The starting design was a 114-residue nanobody (VHH), modelled against a nucleotidyltransferase family protein from Acidobacteriaceae. It lay across a largely helical surface, which it met with all three CDR loops and part of its framework. Nothing here was measured experimentally; the structures and the effects on binding are all computational predictions.

Target sequence: MRPSEALLLHRDTICQLVLEAGMGNPRVFGSVVRGEDNEESDLDILVDPGPRTGLLTMVKVQDDLARVTGVKVDLHSVGELHPRFRDKALARRHRYE

Starting nanobody: DVQLQESGGGLVQAGGSLRLSCAASGSISRFINMGWWRQAPGKEREFVARIFNDGDTRLADSVKGRFTISIDSAENTLALQMNRLKPEDTAVYYCFAVERRDYWGQGTQVTVSS

The predicted pose of the binder on its target:
Amino acid sequence: MRPSEALLLHRDTICQLVLEAGMGNPRVFGSVVRGEDNEESDLDILVDPGPRTGLLTMVKVQDDLARVTGVKVDLHSVGELHPRFRDKALARRHRYE
Amino acid sequence: DVQLQESGGGLVQAGGSLRLSCAASGSISRFINMGWWRQAPGKEREFVARIFNDGDTRLADSVKGRFTISIDSAENTLALQMNRLKPEDTAVYYCFAVERRDYWGQGTQVTVSS
Repeated sequence: MRPSEALLLHRDTICQLVLEAGMGNPRVFGSVVRGEDNEESDLDILVDPGPRTGLLTMVKVQDDLARVTGVKVDLHSVGELHPRFRDKALARRHRYE
Repeated sequence: DVQLQESGGGLVQAGGSLRLSCAASGSISRFINMGWWRQAPGKEREFVARIFNDGDTRLADSVKGRFTISIDSAENTLALQMNRLKPEDTAVYYCFAVERRDYWGQGTQVTVSS
């Protein structure tokens, strides 16, 4: 299954799991946004961290997303990206909400 | 495809209880997770509760200690036990289930009067 297909099938649950964990503004970037994803691609998701978001929360949500979608998920917070790549990723994403 | 049907909604006084049920076509054990969302008039849909197929449960902070989510294997249903209901719990409650895709029920009205 391509990540873009998983996104269409599970958009609501992807948003739900992010928000449930106290994070915000889930959005995709990478090959899915460019329309270039294949079955080997990751689903790249960027979130805004919440007040209590730590590494364990990020790992747990990433695992929950992978379990629900059936694809490999790469979950990133805005503060984890290199500033130059962060600005580029934010400018080229599709928002869910 | 999957069909979801909620039941158990209605009018209840503040402090009271209701039990919502969600029946699914086919075996409920097929789902990776199930849960409940709600939508009050003029507000966005909000998360209430989720249960995964391994029994892990999640509840919104606003309902923790008052609501319990469970699977009734004998009845093949998802249940939401709602205790100590408040007027702010008034909403349409939607069942959802995750298998190959996300599925949503039609919703059931819960109204809590003061």

Residues are numbered sequentially along each chain, not by an antibody scheme. The binder's CDR3 ran alongside target Leu9, His10, Asp12 and Thr13, while framework Trp37, Phe47 and Trp104 met target Gln16, Glu20 and Asp12, respectively. In CDR2, Arg50, Asp54 and Arg58 formed salt bridges with target Glu20, Arg67 and Asp64, in that order. Each trial changed the binder and was compared with the incumbent, the best design up to that point.

The first trial combined Val98→Asp and Asp102→Thr in CDR3. Val98 had rested against target Thr13, while Asp102 had hydrogen-bonded to target His10 and Thr13 and, backbone to backbone, to Leu9. The pair was predicted to impair binding. The variant could not be placed reliably on the target, and neither change could be blamed separately.

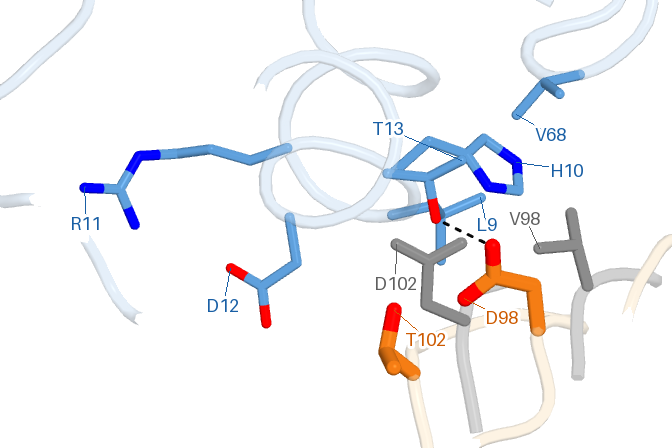
Val98→Asp and Asp102→Thr with target Leu9 to Thr13 and Val68; old side chains are gray, new ones orange and target residues blue. Each close-up shows one of several predicted models, with close polar atoms joined by dashes; the discussion ignores those that don't recur across predictions.

The second trial made Arg100→Met, at a CDR3 residue whose backbone hydrogen-bonded to target His10. The result was a large predicted loss, with no dependable binding geometry. Methionine has the same backbone, so the contact does not explain this; the arginine may have helped through its charge or by shaping the loop.

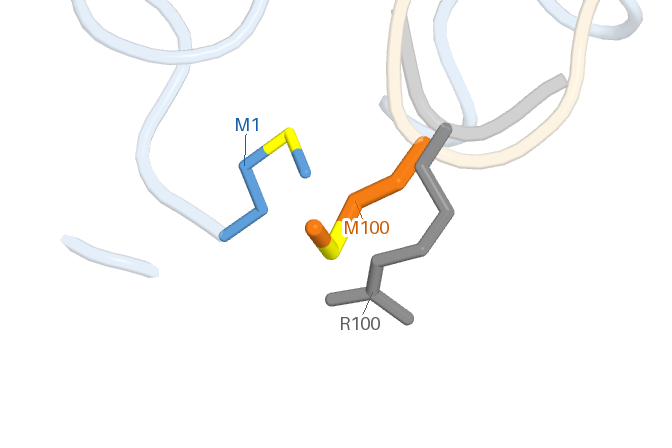
Arg100→Met, shown with target Met1.

In the third trial, Val98→Ile enlarged the side chain lying on target Thr13, and Asp102→Asn neutralised the residue bonded to target Leu9, His10 and Thr13. This variant was expected to be a much weaker binder, and its position was uncertain. Asparagine has nearly the shape of aspartate, so the missing charge may have mattered, although the extra bulk at position 98 could also have been responsible.

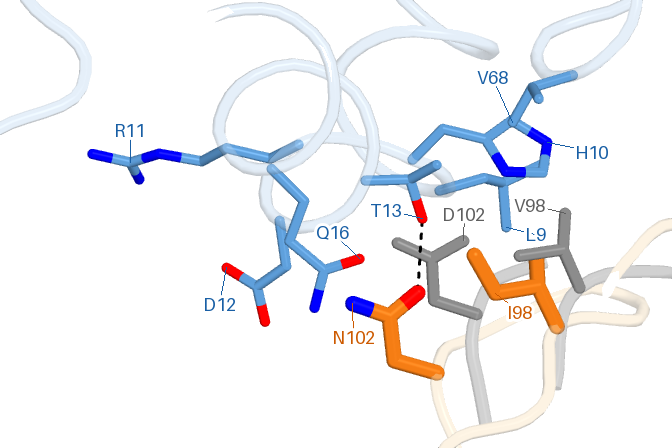
Val98→Ile and Asp102→Asn with target Leu9 to Thr13, Gln16 and Val68.

The fourth trial paired Val98→Asp, again beside target Thr13, with Glu99→Arg, a charge reversal at a residue that only grazed target His10. The predicted effect was negative, and no clear binding mode emerged. Asp98 was common to this variant and the first, which cast suspicion on it without isolating it.

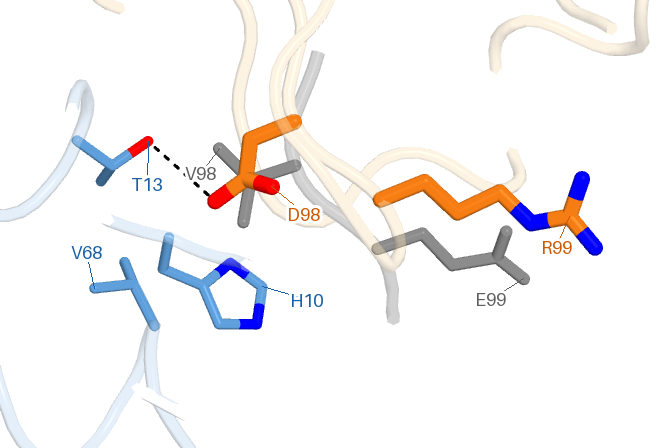
Val98→Asp and Glu99→Arg with target His10, Thr13 and Val68.

Phe96→Ile and Asp102→Glu made up the fifth trial. Phe96, in CDR3, had only brushed target Gln16, whereas Asp102 held its hydrogen bonds to target Leu9, His10 and Thr13. Together the changes were predicted to be harmful, and the complex was poorly defined. Glutamate keeps the charge but carries it one carbon further out, perhaps too far, though the loss of the aromatic ring may have contributed.

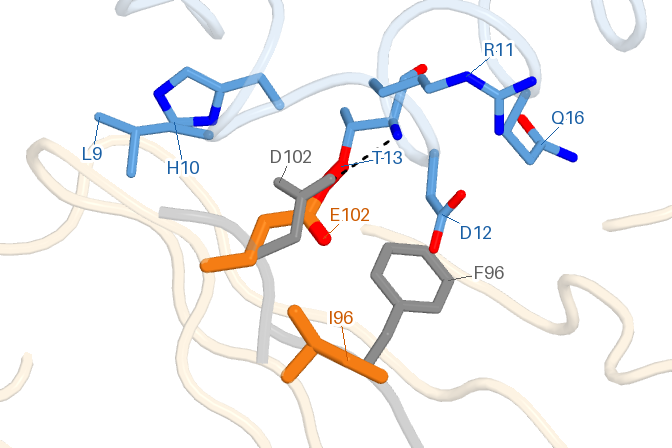
Phe96→Ile and Asp102→Glu with target Leu9 to Thr13 and Gln16.

The sixth trial tested Asp102→Gln alone, altering the side chain bonded to target His10 and Thr13. It brought a predicted loss and no trustworthy placement. Glutamine is both longer and neutral, and the result suggested that a short carboxylate suited this site, even with the like charge of target Asp12 nearby.

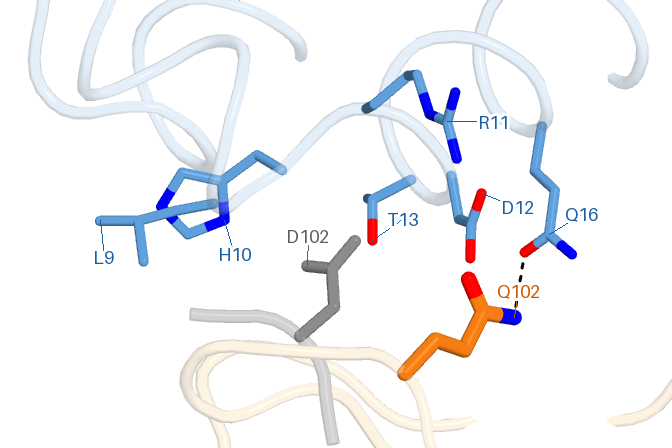
Asp102→Gln with target Leu9 to Thr13 and Gln16.

The seventh trial joined Phe52→Tyr, at a CDR2 ring lying against target Arg67, to Phe96→Glu, at the ring just within reach of target Gln16. Binding was predicted to be greatly impaired, and the nanobody's position was left unresolved. Both changes made a nonpolar side chain more polar, which can be costly where the interface shuts out water.

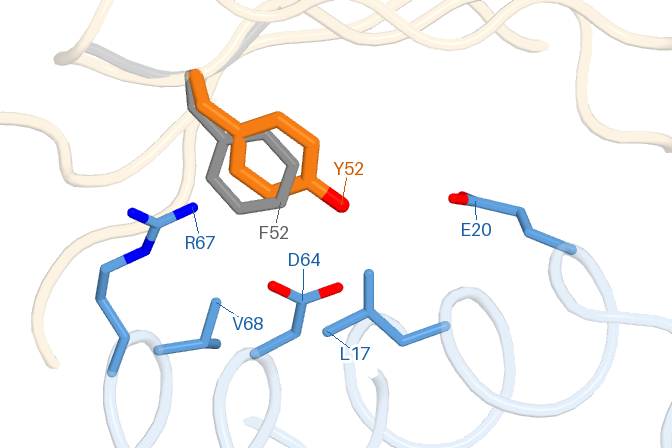
Phe52→Tyr, with the variant laid onto the earlier design's pose, beside target Leu17, Glu20, Asp64, Arg67 and Val68.

The eighth trial took Phe52→Tyr by itself, adding only a hydroxyl to the ring against target Arg67. The variant was expected to be a weaker binder and had no reliable fit. The hydroxyl may have lacked room or a bonding partner. Since the predicted loss was smaller than in the seventh trial, Glu96 had probably added harm of its own there.

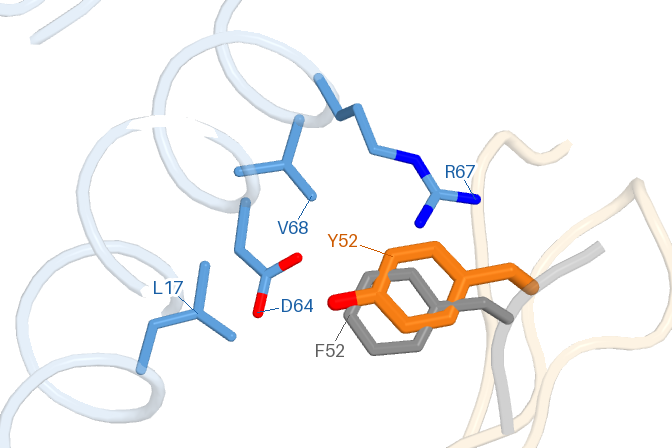
Phe52→Tyr with target Leu17, Asp64, Arg67 and Val68.

In the ninth trial, Ile32→Phe replaced the CDR1 side chain that leaned on target Val68. This change was predicted to be harmful, with the binding geometry again in doubt. Both residues are hydrophobic, so the likelier problem was the size or flat shape of the ring.

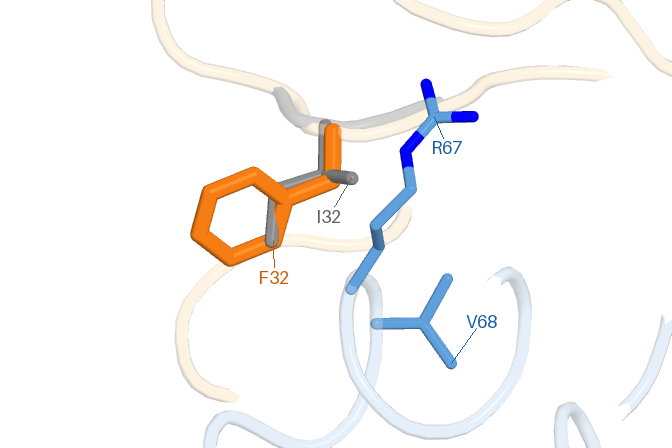
Ile32→Phe with target Arg67 and Val68.

The tenth trial combined Val98→Ser with Arg101→His, at CDR3 residues that lay against target Thr13 and Leu9, respectively. The pair was predicted to improve binding, and the variant became the incumbent. Ser98 hydrogen-bonded to target His10, while His101 kept the contact with Leu9. Around target Gln16, binder Asn33 gained a hydrogen bond and Phe47 and Arg50 gained packing, although Trp37 lost its hydrogen bond. Arg50 also left target Leu17, and Arg58 was no longer near the like charge of target Lys60. A small hydroxyl plausibly suited the polar surroundings of position 98, but this trial could not separate the two changes.

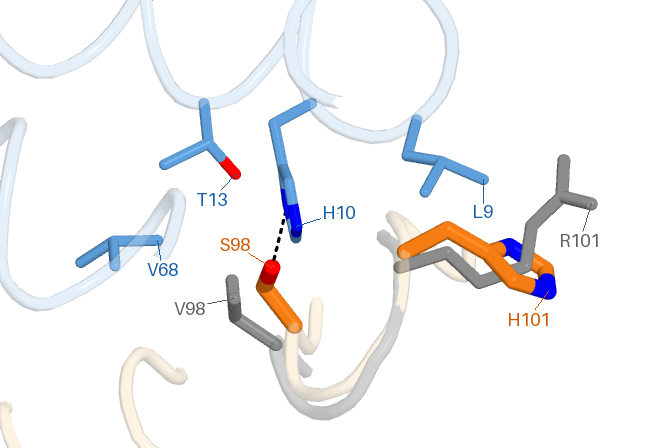
Val98→Ser and Arg101→His with target Leu9, His10, Thr13 and Val68.

The eleventh trial introduced Asp102→Thr into this new incumbent. Here Asp102 bonded to the backbone of target Leu9, Asp12 and Thr13 and to the Thr13 side chain, and lay against His10 and Asp12. The predicted effect was strongly negative, and no convincing complex was obtained. A carboxylate can accept hydrogen bonds from several backbone amides at once, a role that threonine's single hydroxyl probably could not fill.

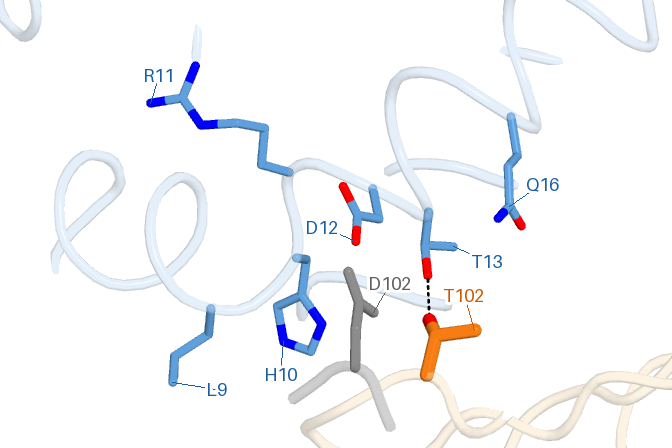
Asp102→Thr with target Leu9 to Thr13 and Gln16.

The twelfth trial made Phe52→Leu and Arg100→Thr. Phe52 by now sat against target Leu17, Asp64 and Arg67, and Arg100 retained its backbone bond to target His10. A large predicted loss followed, without a settled placement. Leucine may have covered less of that surface than the ring, but removing Arg100 had already been predicted to be very harmful, so either change could have accounted for the outcome.

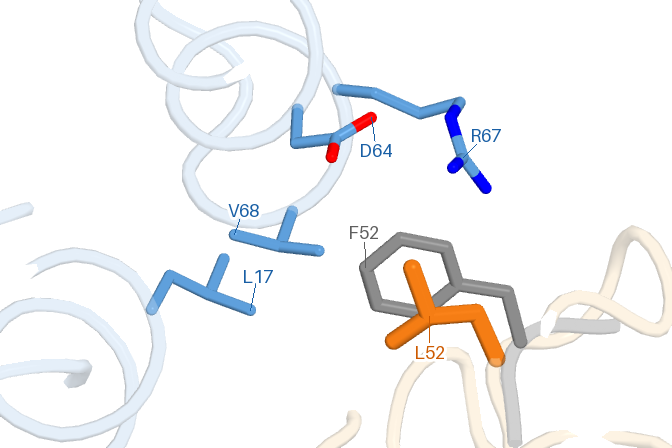
Phe52→Leu with target Leu17, Asp64, Arg67 and Val68.

In the thirteenth trial, Ser98→Asp replaced the hydroxyl bonded to target His10 with a carboxylate. The variant was expected to be a far weaker binder, and it could not be positioned with confidence. This agreed with the two earlier Asp98 variants. Polarity alone was apparently not enough, perhaps because another negative charge was unwelcome near binder Asp102 and target Asp12.

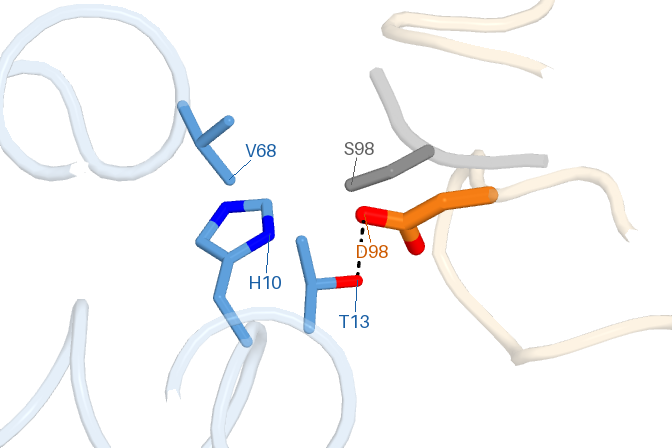
Ser98→Asp with target His10, Thr13 and Val68.

The fourteenth trial, Phe96→Tyr, added a hydroxyl to a ring that in the incumbent rested on target Asp12 and Thr13. It was predicted to impair binding. Tyr96 instead lay against target Gln16 and hydrogen-bonded to it, while binder Phe47 and Arg50 lost their packing on Gln16 and Ile32 lost its contact with target Val68. The new bond seemingly did not repay the packing given up.

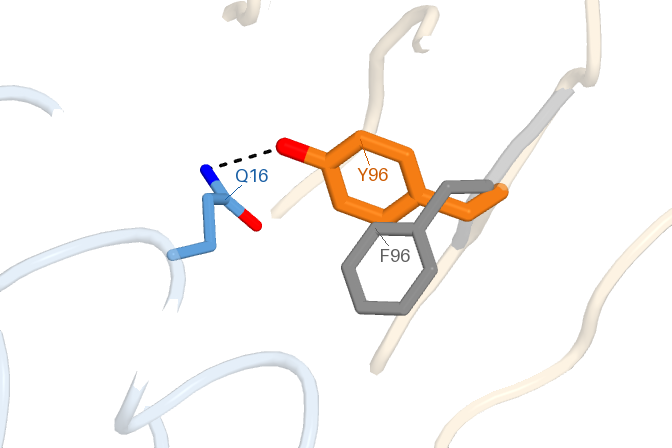
Phe96→Tyr with target Gln16, the old binder laid onto the new pose.

The fifteenth trial made His101→Arg, restoring the original residue at the position touching target Leu9. This gave a large predicted gain, and the variant became the incumbent. Arg101 lay against Leu9 just as histidine had, so the contacts do not explain the difference; its length or positive charge may have helped. With the arginine back, only Ser98 distinguished the design from the start, which identified serine as the helpful change in the tenth trial.

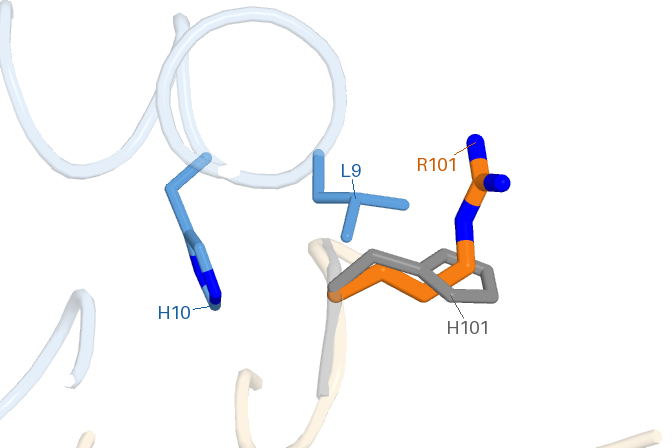
His101→Arg with target Leu9 and His10, the old binder laid onto the new pose.

The sixteenth trial paired Asp56→Trp with Phe96→Leu. Asp56, in CDR2, formed a salt bridge with target Lys60 while lying near the like-charged Asp64, and Phe96 covered target Asp12 and Thr13. The changes were predicted to be very harmful, and the modelled complex was unreliable. Tryptophan cannot form that salt bridge and leucine lacks the broad ring, but their separate costs remained unknown.

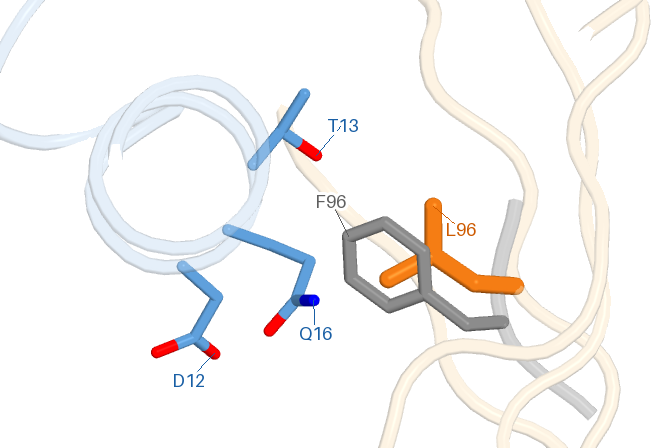
Phe96→Leu with target Asp12, Thr13 and Gln16.

The seventeenth trial combined Asn33→Met with Asp102→Gln. Asn33, in CDR1, hydrogen-bonded to target Thr13 and Gln16, and the bonds of Asp102 now reached the target backbone at Leu9, Arg11, Asp12 and Thr13. The predicted effect was strongly negative. Met33 only skimmed target Thr13, Gln16 and Leu17, while Gln102 bonded to Thr13 and Gln16 but no longer to Leu9, Arg11 or Asp12. Binder Arg50 and Asp56 gained salt bridges with target Asp64 and Arg67, respectively, and Phe52 reached target Val68. However, Phe47 and Arg50 lost their packing on target Gln16, and Phe96 lost its packing on Asp12. The new contacts apparently could not compensate for the weakened hydrogen-bond network.

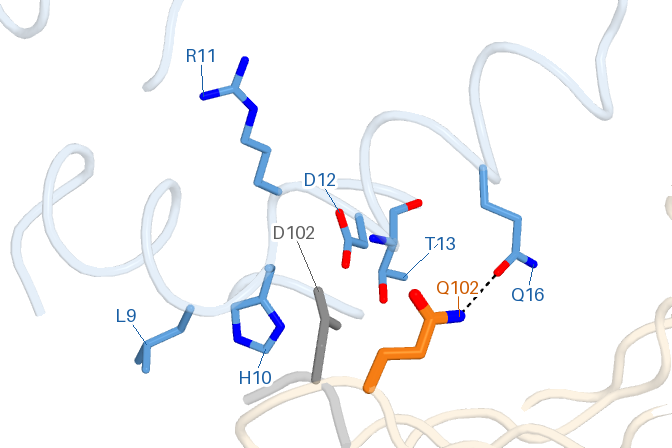
Asp102→Gln with target Leu9 to Thr13 and Gln16.

The eighteenth trial made Phe52→Glu and Arg58→Val in CDR2. Phe52 lay on target Leu17, Asp64 and Arg67, while Arg58 rested on target Glu20 and bonded to its backbone. The variant was expected to be a much weaker binder, and no credible placement was found. Glutamate would put a charge beside target Leu17 and Asp64, and valine offers no side-chain hydrogen bond; either could have been costly.

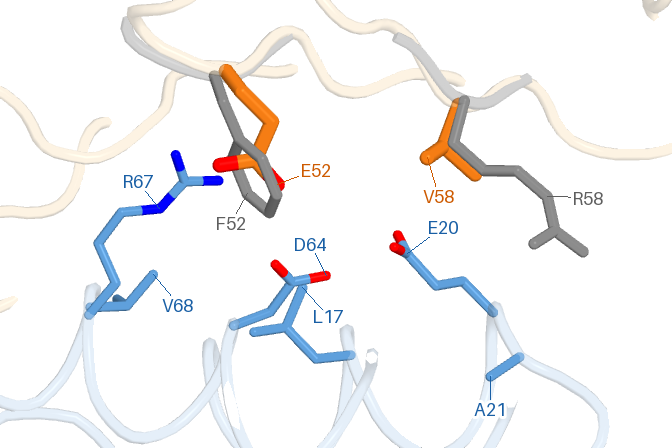
Phe52→Glu and Arg58→Val, with the variant laid onto the earlier design's pose, beside target Leu17, Glu20, Ala21, Asp64, Arg67 and Val68.

The best design overall was that of the fifteenth trial, which carried forward only Val98→Ser. It was expected to be a much stronger binder than the starting nanobody, although confidence in its modelled interface was only moderate.

Final nanobody: DVQLQESGGGLVQAGGSLRLSCAASGSISRFINMGWWRQAPGKEREFVARIFNDGDTRLADSVKGRFTISIDSAENTLALQMNRLKPEDTAVYYCFASERRDYWGQGTQVTVSS

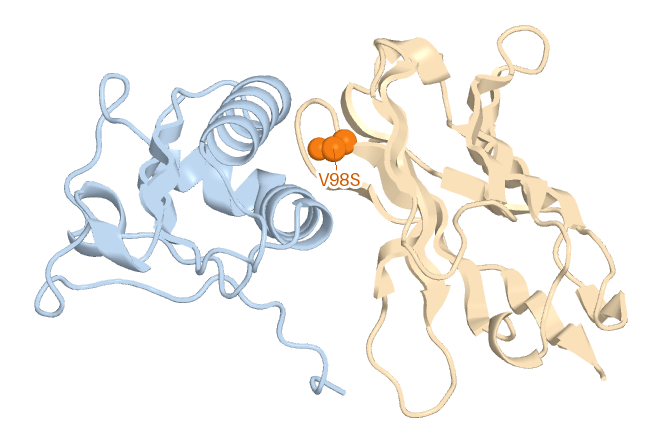
The whole final complex, with the target pale blue, the binder pale orange and the side chain that differs from the start as orange spheres.

Against this target, the predictions favored short polar side chains along the helix bearing target His10 and Thr13: a neutral serine at binder position 98 and an aspartate at 102, where it could bond to the target backbone. They also favored arginine at binder positions 100 and 101, for reasons the contacts left unclear. Nonpolar packing was best supplied by binder Ile32 on target Val68, Phe52 on Leu17, Asp64 and Arg67, and Phe96 on Asp12 and Thr13. The model further relied on binder Asn33 bonding to target Thr13 and Gln16, on framework aromatics covering Asp12, Gln16 and Glu20, and on binder Arg50, Asp54 and Asp56 pairing with target Glu20, Arg67 and Lys60, though none of these residues was tested alone. The predictions argued against aspartate at binder position 98, longer or neutral replacements for Asp102, a ring at 32, and hydroxyls on Phe52 or Phe96, even where one added a hydrogen bond.